# Substitutions in a minibinder against RimM

The target was ribosome maturation factor RimM.

Target sequence: MAEVLVGRIGRPHGIRGEVTVEVRTDDPQARFAAGSVLFTDPAAAGPLRVEGSRMSGQIRLVAFAGVSDRDGAEALRGLRLLVDTDDLPQSQDPDEYYDHQLIGLTVRDRSGAVLGEITDVLHPPAAPVLQVGTEAGEVLVPFVAAIVPEVDVAGGFCVVDPPEGMFSPQADPDDAPDAADPG

Starting binder: GPSEYLRKMSKEEREEYIKKLLEEIKKGKGYEYYLKRAEFYSKWIKNYDLSEEERFLQLAALIEALIEELKRR

This is the structural model for those sequences.
């Protein structure tokens, strides 16, 4: 079992069982969300279930289930808080990739045929869109799991399952505006 | 993420959002090419097995990307 350190419990705060937490994760909002179950080191002291988390200035305060007074909070001091890597989200989420990881990936269909290469990642307000360069020109591909079911950054490719016609010309290239036209 | 506001839109608000995006394309030089591409995406996305919310977000994103391409000219 692989575990990741997400924080270390500090001192009690107040009389209702809150503790300070030294944050050791890039995503404290998710890791300390109400309902989160955190393992501890030493393991016998946990697991602990988060009832709530808040900021007081720059200090993260966390309340745990069953810890409702200062004596209970003091008993937690010094514990290391851990999550099991198996419990972390496995990403099919487009926000889990940096653009530079995606740019340059080969785009394949499910049969393994090469369709093109990601040349840019676009971030319109509604959702991310892949710009794919192909022999027939640029193709815009929604970056959503139903259309892009697999991304393999280490392998250098992604797999698309596009509807029919996505990788065919959508409009006559002769109709495209002339980039040199001043007006 | 940045789409959270858009995810909360009613059906009527979604329709108005798409209409506004199409009107933005029409302001650009050479807009007919981009409207043809937007029309293709609108028909294409309807054939995909997506929720109404997701279909809206993906169509909006495609049209927003076309607007950015038009503006870069």

All structures and binding outcomes described here were computed, and none rests on an experimental measurement.

1. The first variant combined Y48→Q and R73→M, and its predicted binding was about the same as that of the starting design. From a binder loop, Y48 had rested against target A146, I147 and P163 and hydrogen-bonded to the backbone of target D161. The smaller glutamine kept only the P163 contact. At the binder's C terminus, methionine lay against target P177, as arginine had. The contacts did not explain why losing the ring cost so little. The starting design remained the incumbent, the best design so far and the parent of the next variant.

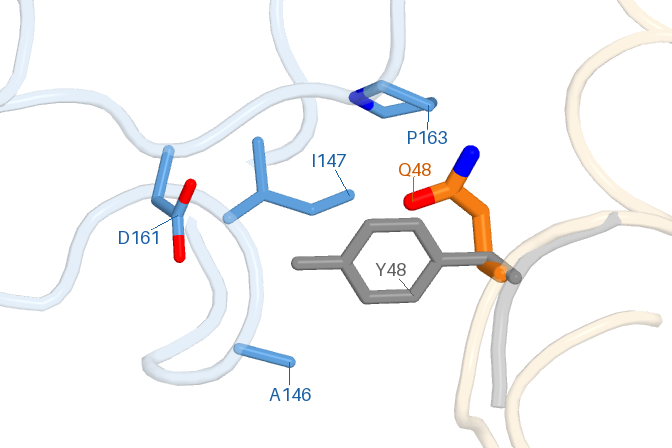
Y48→Q is shown with target A146, I147, D161 and P163, the old side chain in gray, the new one in orange and target residues in blue. In every panel, a dashed line is a polar contact in that particular model; some don't hold up in repeat predictions, and the text doesn't count them.

2. Y33→I, L66→D and R73→H together left computed binding essentially level. Position 33, in binder helix 3, lost its contacts with target A171, D175, A176 and P177, and position 73 also let go of P177. In helix 4, aspartate only grazed target L140, where leucine had made a nonpolar contact. The binder shifted, drawing its Y41 away from L140 and its E69 away from the like charge of target E138. Relief of that repulsion may have offset the lost packing. The substitutions were not kept.

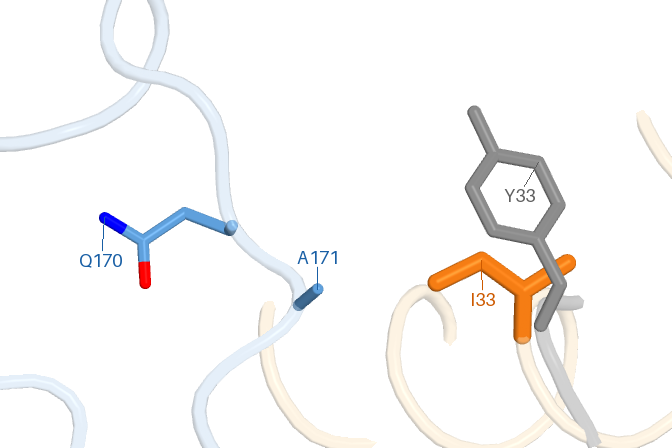
Y33→I is shown near target Q170 and A171, with the old binder superimposed on the new pose.

3. A variant carrying K8→R and E69→L was predicted to bind more tightly. Position 8, in helix 1, had no lasting contact with the target as either residue. In helix 4, E69 had held a negative charge close to target E138, whereas leucine settled against target L140. Binder A65 gained a contact with target V129 as binder L62 lost one, and binder R72 formed a salt bridge with target D120. Trading charge repulsion for hydrophobic packing was the likely benefit, although neither substitution was tested alone. This variant became the incumbent.

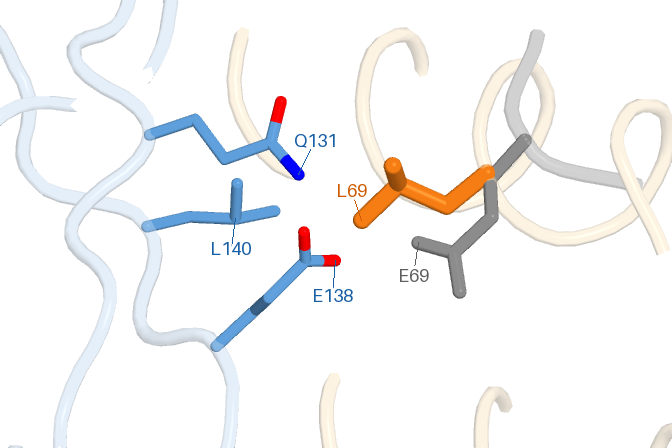
E69→L is shown with target Q131, E138 and L140.

4. With E64→L, the modelled interaction became much weaker. This helix 4 glutamate had lain along target P124 and P125 and hydrogen-bonded to the backbone of target A126. Leucine still met both prolines, but its side chain could form no such bond. The binder moved, and new contacts from its R37 to the backbone of target E138 and from its L62 to target V129 did not compensate. The lost hydrogen bond had probably helped to position the helix against this target loop. E64 was retained.

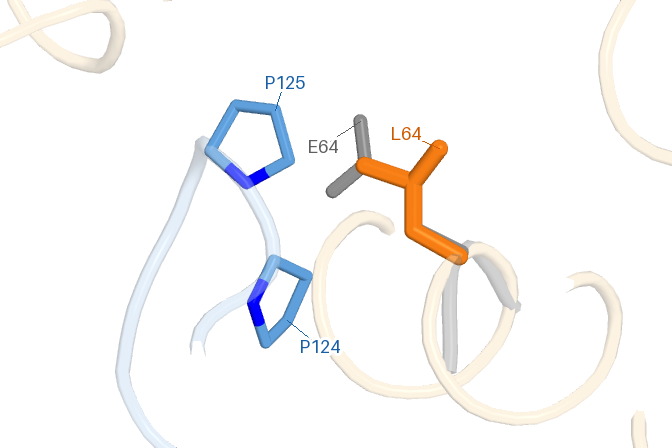
E64→L is shown beside target P124 and P125, with the old binder overlaid on the new pose.

5. Pairing Y33→M with R72→S made no appreciable difference to predicted binding. Methionine gave up the tyrosine's contact with target A171, and the short serine in helix 4 could not replace the salt bridge to target D120. The pose changed, and binder Y48 lost its contact with target A146 and its bond to target D161. These interactions appeared dispensable, perhaps in part because an exposed salt bridge competes with water. The incumbent stood.

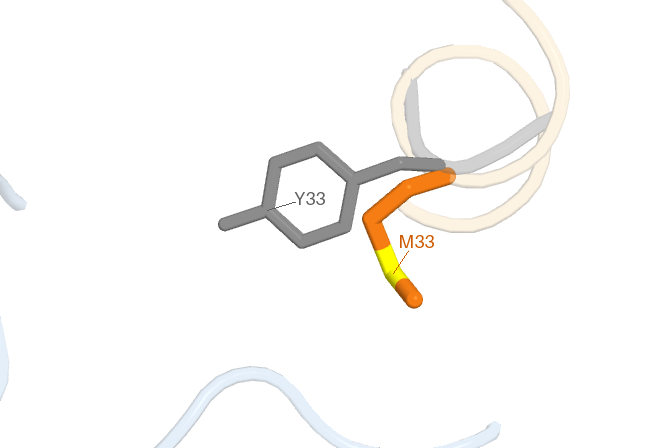
Y33→M is shown with the old binder overlaid on the new pose and no target residue near enough to draw.

6. K36→R was expected neither to help nor to hurt. In the incumbent, this helix 3 lysine had no stable partner on the target, and arginine only brushed target A171 and D175. The exchange preserved the positive charge and apparently added too little contact to matter, so lysine stayed.

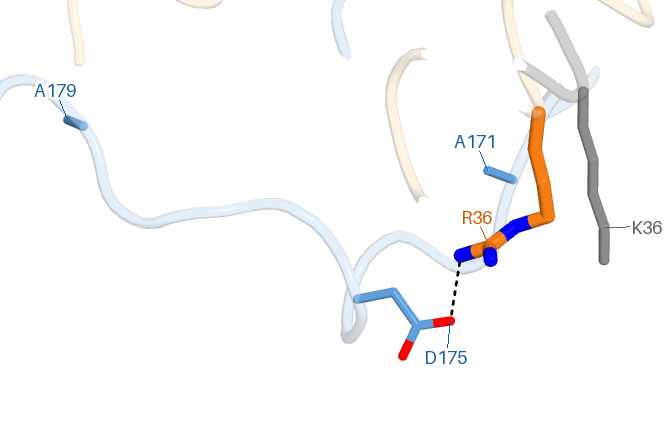
K36→R is shown with target A171, D175 and A179.

7. After Y34→H, computed binding went down. Neither ring at this helix 3 position held a steady contact with the target, but the neighbouring binder residue Y33 lost its contact with target A171. The effect may have been indirect, through the way tyrosine supported the helix, though the contacts left the cause uncertain. The substitution was dropped.

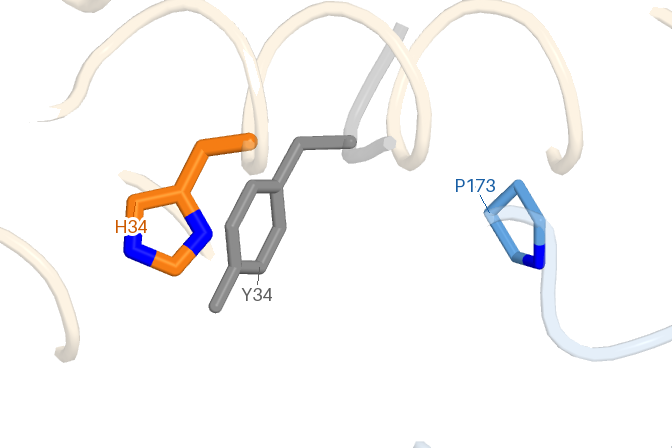
Y34→H is shown with target P173.

8. The combination of E54→L, A61→L and L69→F was predicted to bind far more weakly. All three positions lay in helix 4. E54 had only skimmed target V144, A61 had fitted against target A126 and A127, and L69 had met target L140. The variant could not be placed reliably on the target, so its contacts were unknown. Crowding by a larger residue at the close-fitting position 61 was plausible, but the other substitutions could also have contributed. None was carried forward.

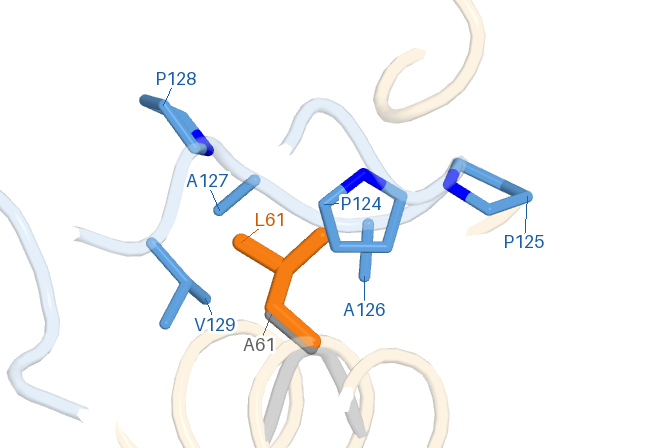
A61→L is shown against target P124 through V129, with the variant superimposed on the earlier design's pose.

9. F40→E strengthened the modelled interaction. The helix 3 phenylalanine had leaned on target G165 and M166, while glutamate found no steady partner in this model. Elsewhere, binder Y48 gained a hydrogen bond to the backbone of target A146, binder L69 reached target L122, and binder W44 lost contact with target P163. Replacing a bulky ring with a readily solvated side chain may have let the rest of the interface settle better. The variant took over as the incumbent.

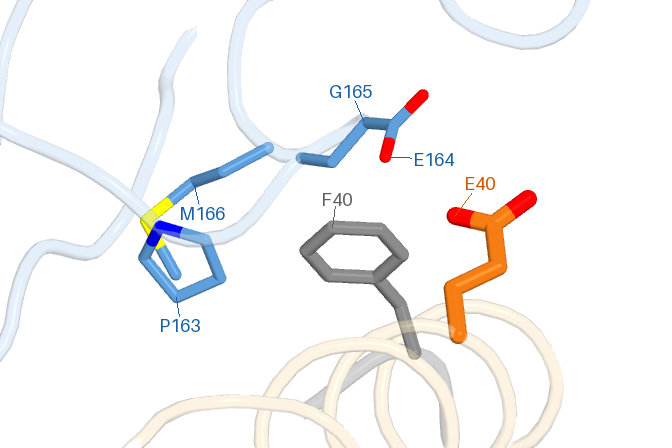
F40→E is shown with target P163, E164, G165 and M166.

10. Y41→I together with L57→F was expected to hurt binding. From helix 3, Y41 had contacted target L140 and M166 and hydrogen-bonded to the L140 backbone. Isoleucine, shorter and without a hydroxyl, did none of this. In helix 4, position 57 stayed at the fringe, with phenylalanine only grazing target A126 and A127. Loss of the tyrosine was the likelier cause, although the two effects were not separated. The incumbent was unchanged.

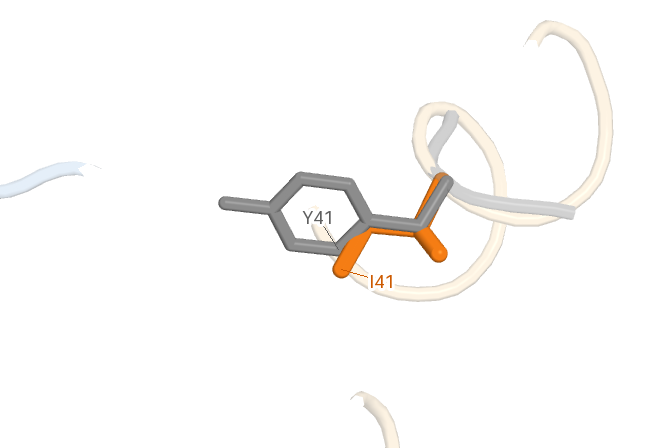
Y41→I is shown with the old binder superimposed on the new pose and no target residue within drawing distance.

11. Computed binding held steady with E64→Q. Glutamine, nearly the same shape as glutamate, preserved both the packing against target P124 and P125 and the hydrogen bond to the backbone of target A126. Set beside the leucine of variant 4, this suggested that position 64 needed a hydrogen-bonding group but not a negative charge. The incumbent kept its glutamate.

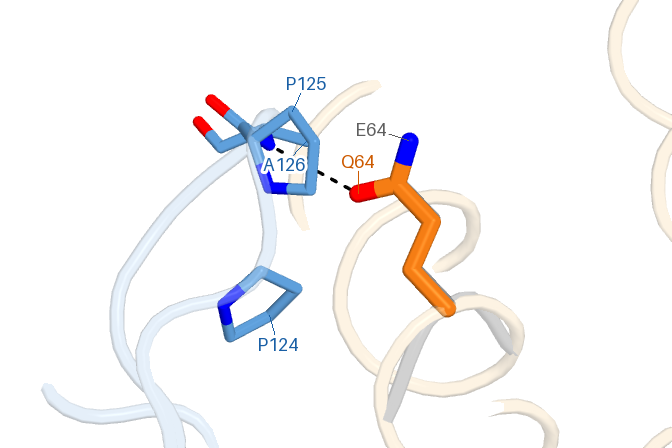
E64→Q is shown with target P124, P125 and A126, the old binder overlaid on the new pose.

12. When Y33→P and A61→I were introduced, computed binding fell sharply. Proline lost the tyrosine's contacts with target D175, A176 and P177 and, lacking a backbone amide hydrogen, may have disturbed helix 3. Isoleucine still met target A126 and A127 and also reached P142. The binder shifted, gaining contacts with target E138, L122 and H123, while its Y41 lost the bond to target L140 and the contact with target M166. As in variant 8, extra bulk at position 61 was a suspect, but it was not isolated. Both substitutions were discarded.

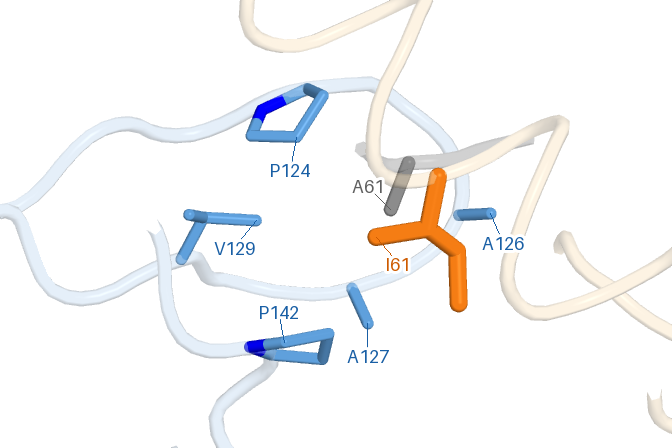
A61→I is shown with target P124, A126, A127, V129 and P142.

13. With W44→A, S51→D and Q58→S, computed binding went up. The helix 3 tryptophan had pressed against target G165 and M166, whereas alanine lightly touched target P163, E164 and M166. In the binder loop, aspartate came just within reach of target M55 and Q58, where serine had had no steady contact. In helix 4, the binder's new S58 kept target P142 but gave up target V144, and binder Y48 gained packing against target D161. As with F40→E, less bulk near target M166 may have eased the fit, though the gain belonged to the three substitutions jointly. This variant became the incumbent.

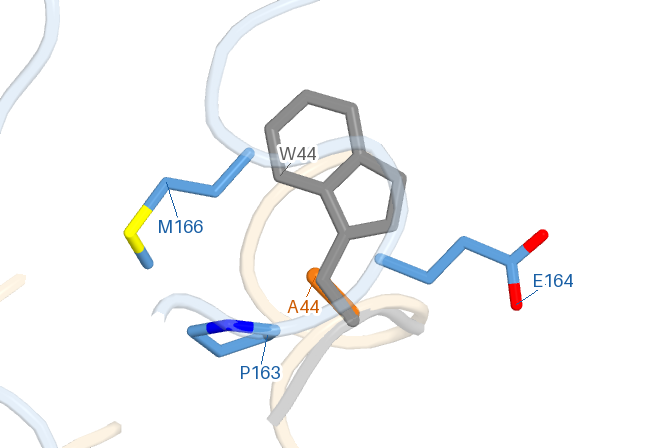
W44→A is shown with target P163, E164 and M166, the old binder superimposed on the new pose.

14. S3→D left the modelled interaction much as it was. Near the start of helix 1, serine had made glancing contact with target P125 and A126, and aspartate grazed only P125. So peripheral a site seemed able to accept a charge with little consequence. The substitution was not adopted.

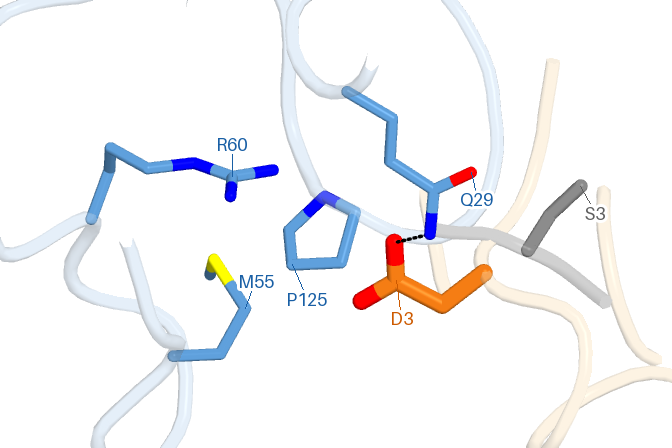
S3→D is shown with target Q29, M55, R60 and P125, the old binder overlaid on the new pose.

15. The L57→M variant was predicted to bind about as tightly as the incumbent. The flexible methionine rested against target A126, which leucine had scarcely reached. A little more contact with so small a residue probably buried little extra surface, and L57 was retained.

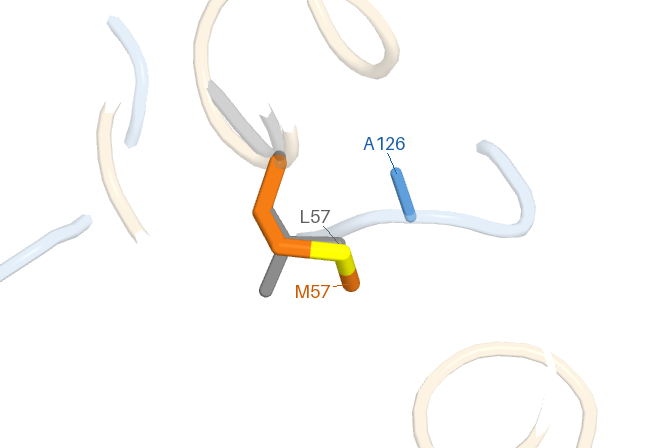
L57→M is shown beside target A126.

16. K27→S, E39→K and E52→D had no clear joint effect on computed binding. Positions 27 in helix 2 and 39 in helix 3 lacked stable target contacts before and after. Shortening E52 in helix 4 removed only a faint contact with target G57 and Q58. Even a charge reversal was tolerated, presumably because these sites lay outside the main interface. The incumbent stayed in place.

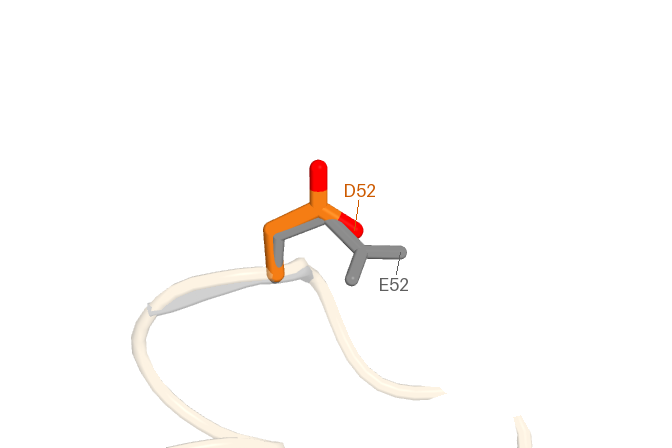
E52→D is shown with the old binder overlaid on the new pose and no target residue close enough to appear.

17. Combining Y41→T, E54→L and R73→M made the modelled interaction far weaker. Threonine lost the tyrosine's packing against target L140 and M166, along with its backbone hydrogen bond. Position 54 lost its slight contact with target V144, and binder Y48 no longer lay against target D161, although methionine at position 73 gained target P177. The result pointed again to Y41, as in variant 10. However, E54→L had also been present in variant 8 and could not be cleared. The substitutions were rejected.

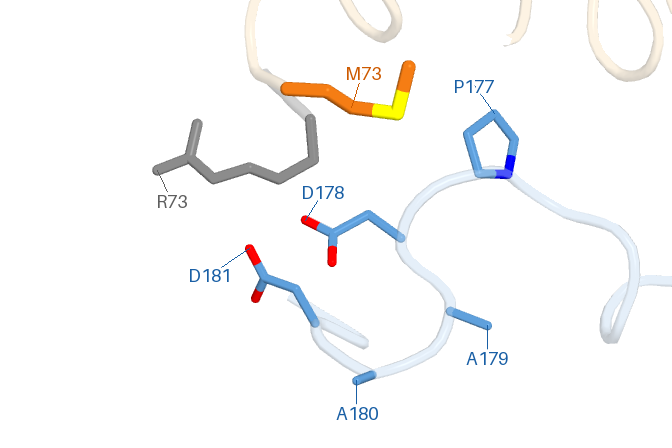
R73→M is shown with target P177, D178, A179, A180 and D181.

The best design overall was variant 13, which carried K8→R, F40→E, W44→A, S51→D, Q58→S and E69→L. It was predicted to bind much more tightly than the starting design, and its interface was modelled with confidence.

Final binder: GPSEYLRRMSKEEREEYIKKLLEEIKKGKGYEYYLKRAEEYSKAIKNYDLDEEERFLSLAALIEALIELLKRR

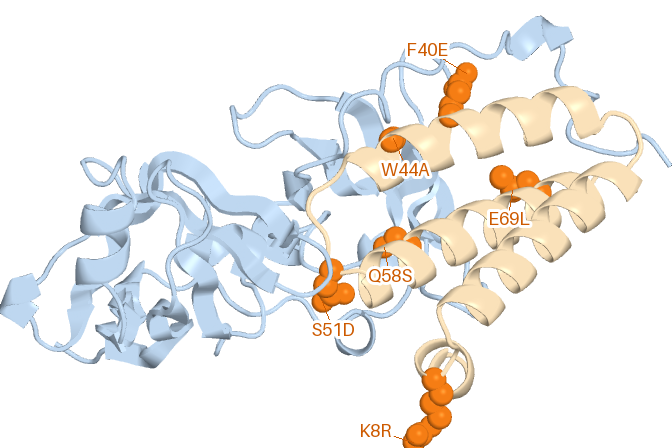
The whole final complex is shown with the target in pale blue, the binder in pale orange and the side chains that differ from the start as orange spheres.

Against RimM, the predictions favored a nonpolar face on binder helix 4, where L62, A65, L66 and L69 together covered target L122, V129, L140 and P142. Beside that face, they favored a small residue at binder position 61, against target A126 and A127, and glutamate or glutamine at position 64 to bond to the A126 backbone. On helix 3, they favored tyrosine at position 41, which supplied both packing and a backbone hydrogen bond at target L140. The evidence for position 64 came from single substitutions, whereas that for positions 41, 61 and 69 came from combined ones.

Near target G165 and M166, the predictions favored less aromatic bulk, with glutamate at binder position 40 and, as part of a combined change, alanine at 44. In the final model, E40 hydrogen-bonded to the backbone of target Q170 and A171. Binder Y33, Y48 and R72 also contacted the target, but each was replaced in at least one variant without a clear predicted cost. The changes to avoid, on these predictions, were removing the hydrogen-bonding group at binder position 64 and putting histidine at 34, and probably also enlarging A61, shortening Y41, putting proline in helix 3 or placing an acidic residue at 69, next to target E138.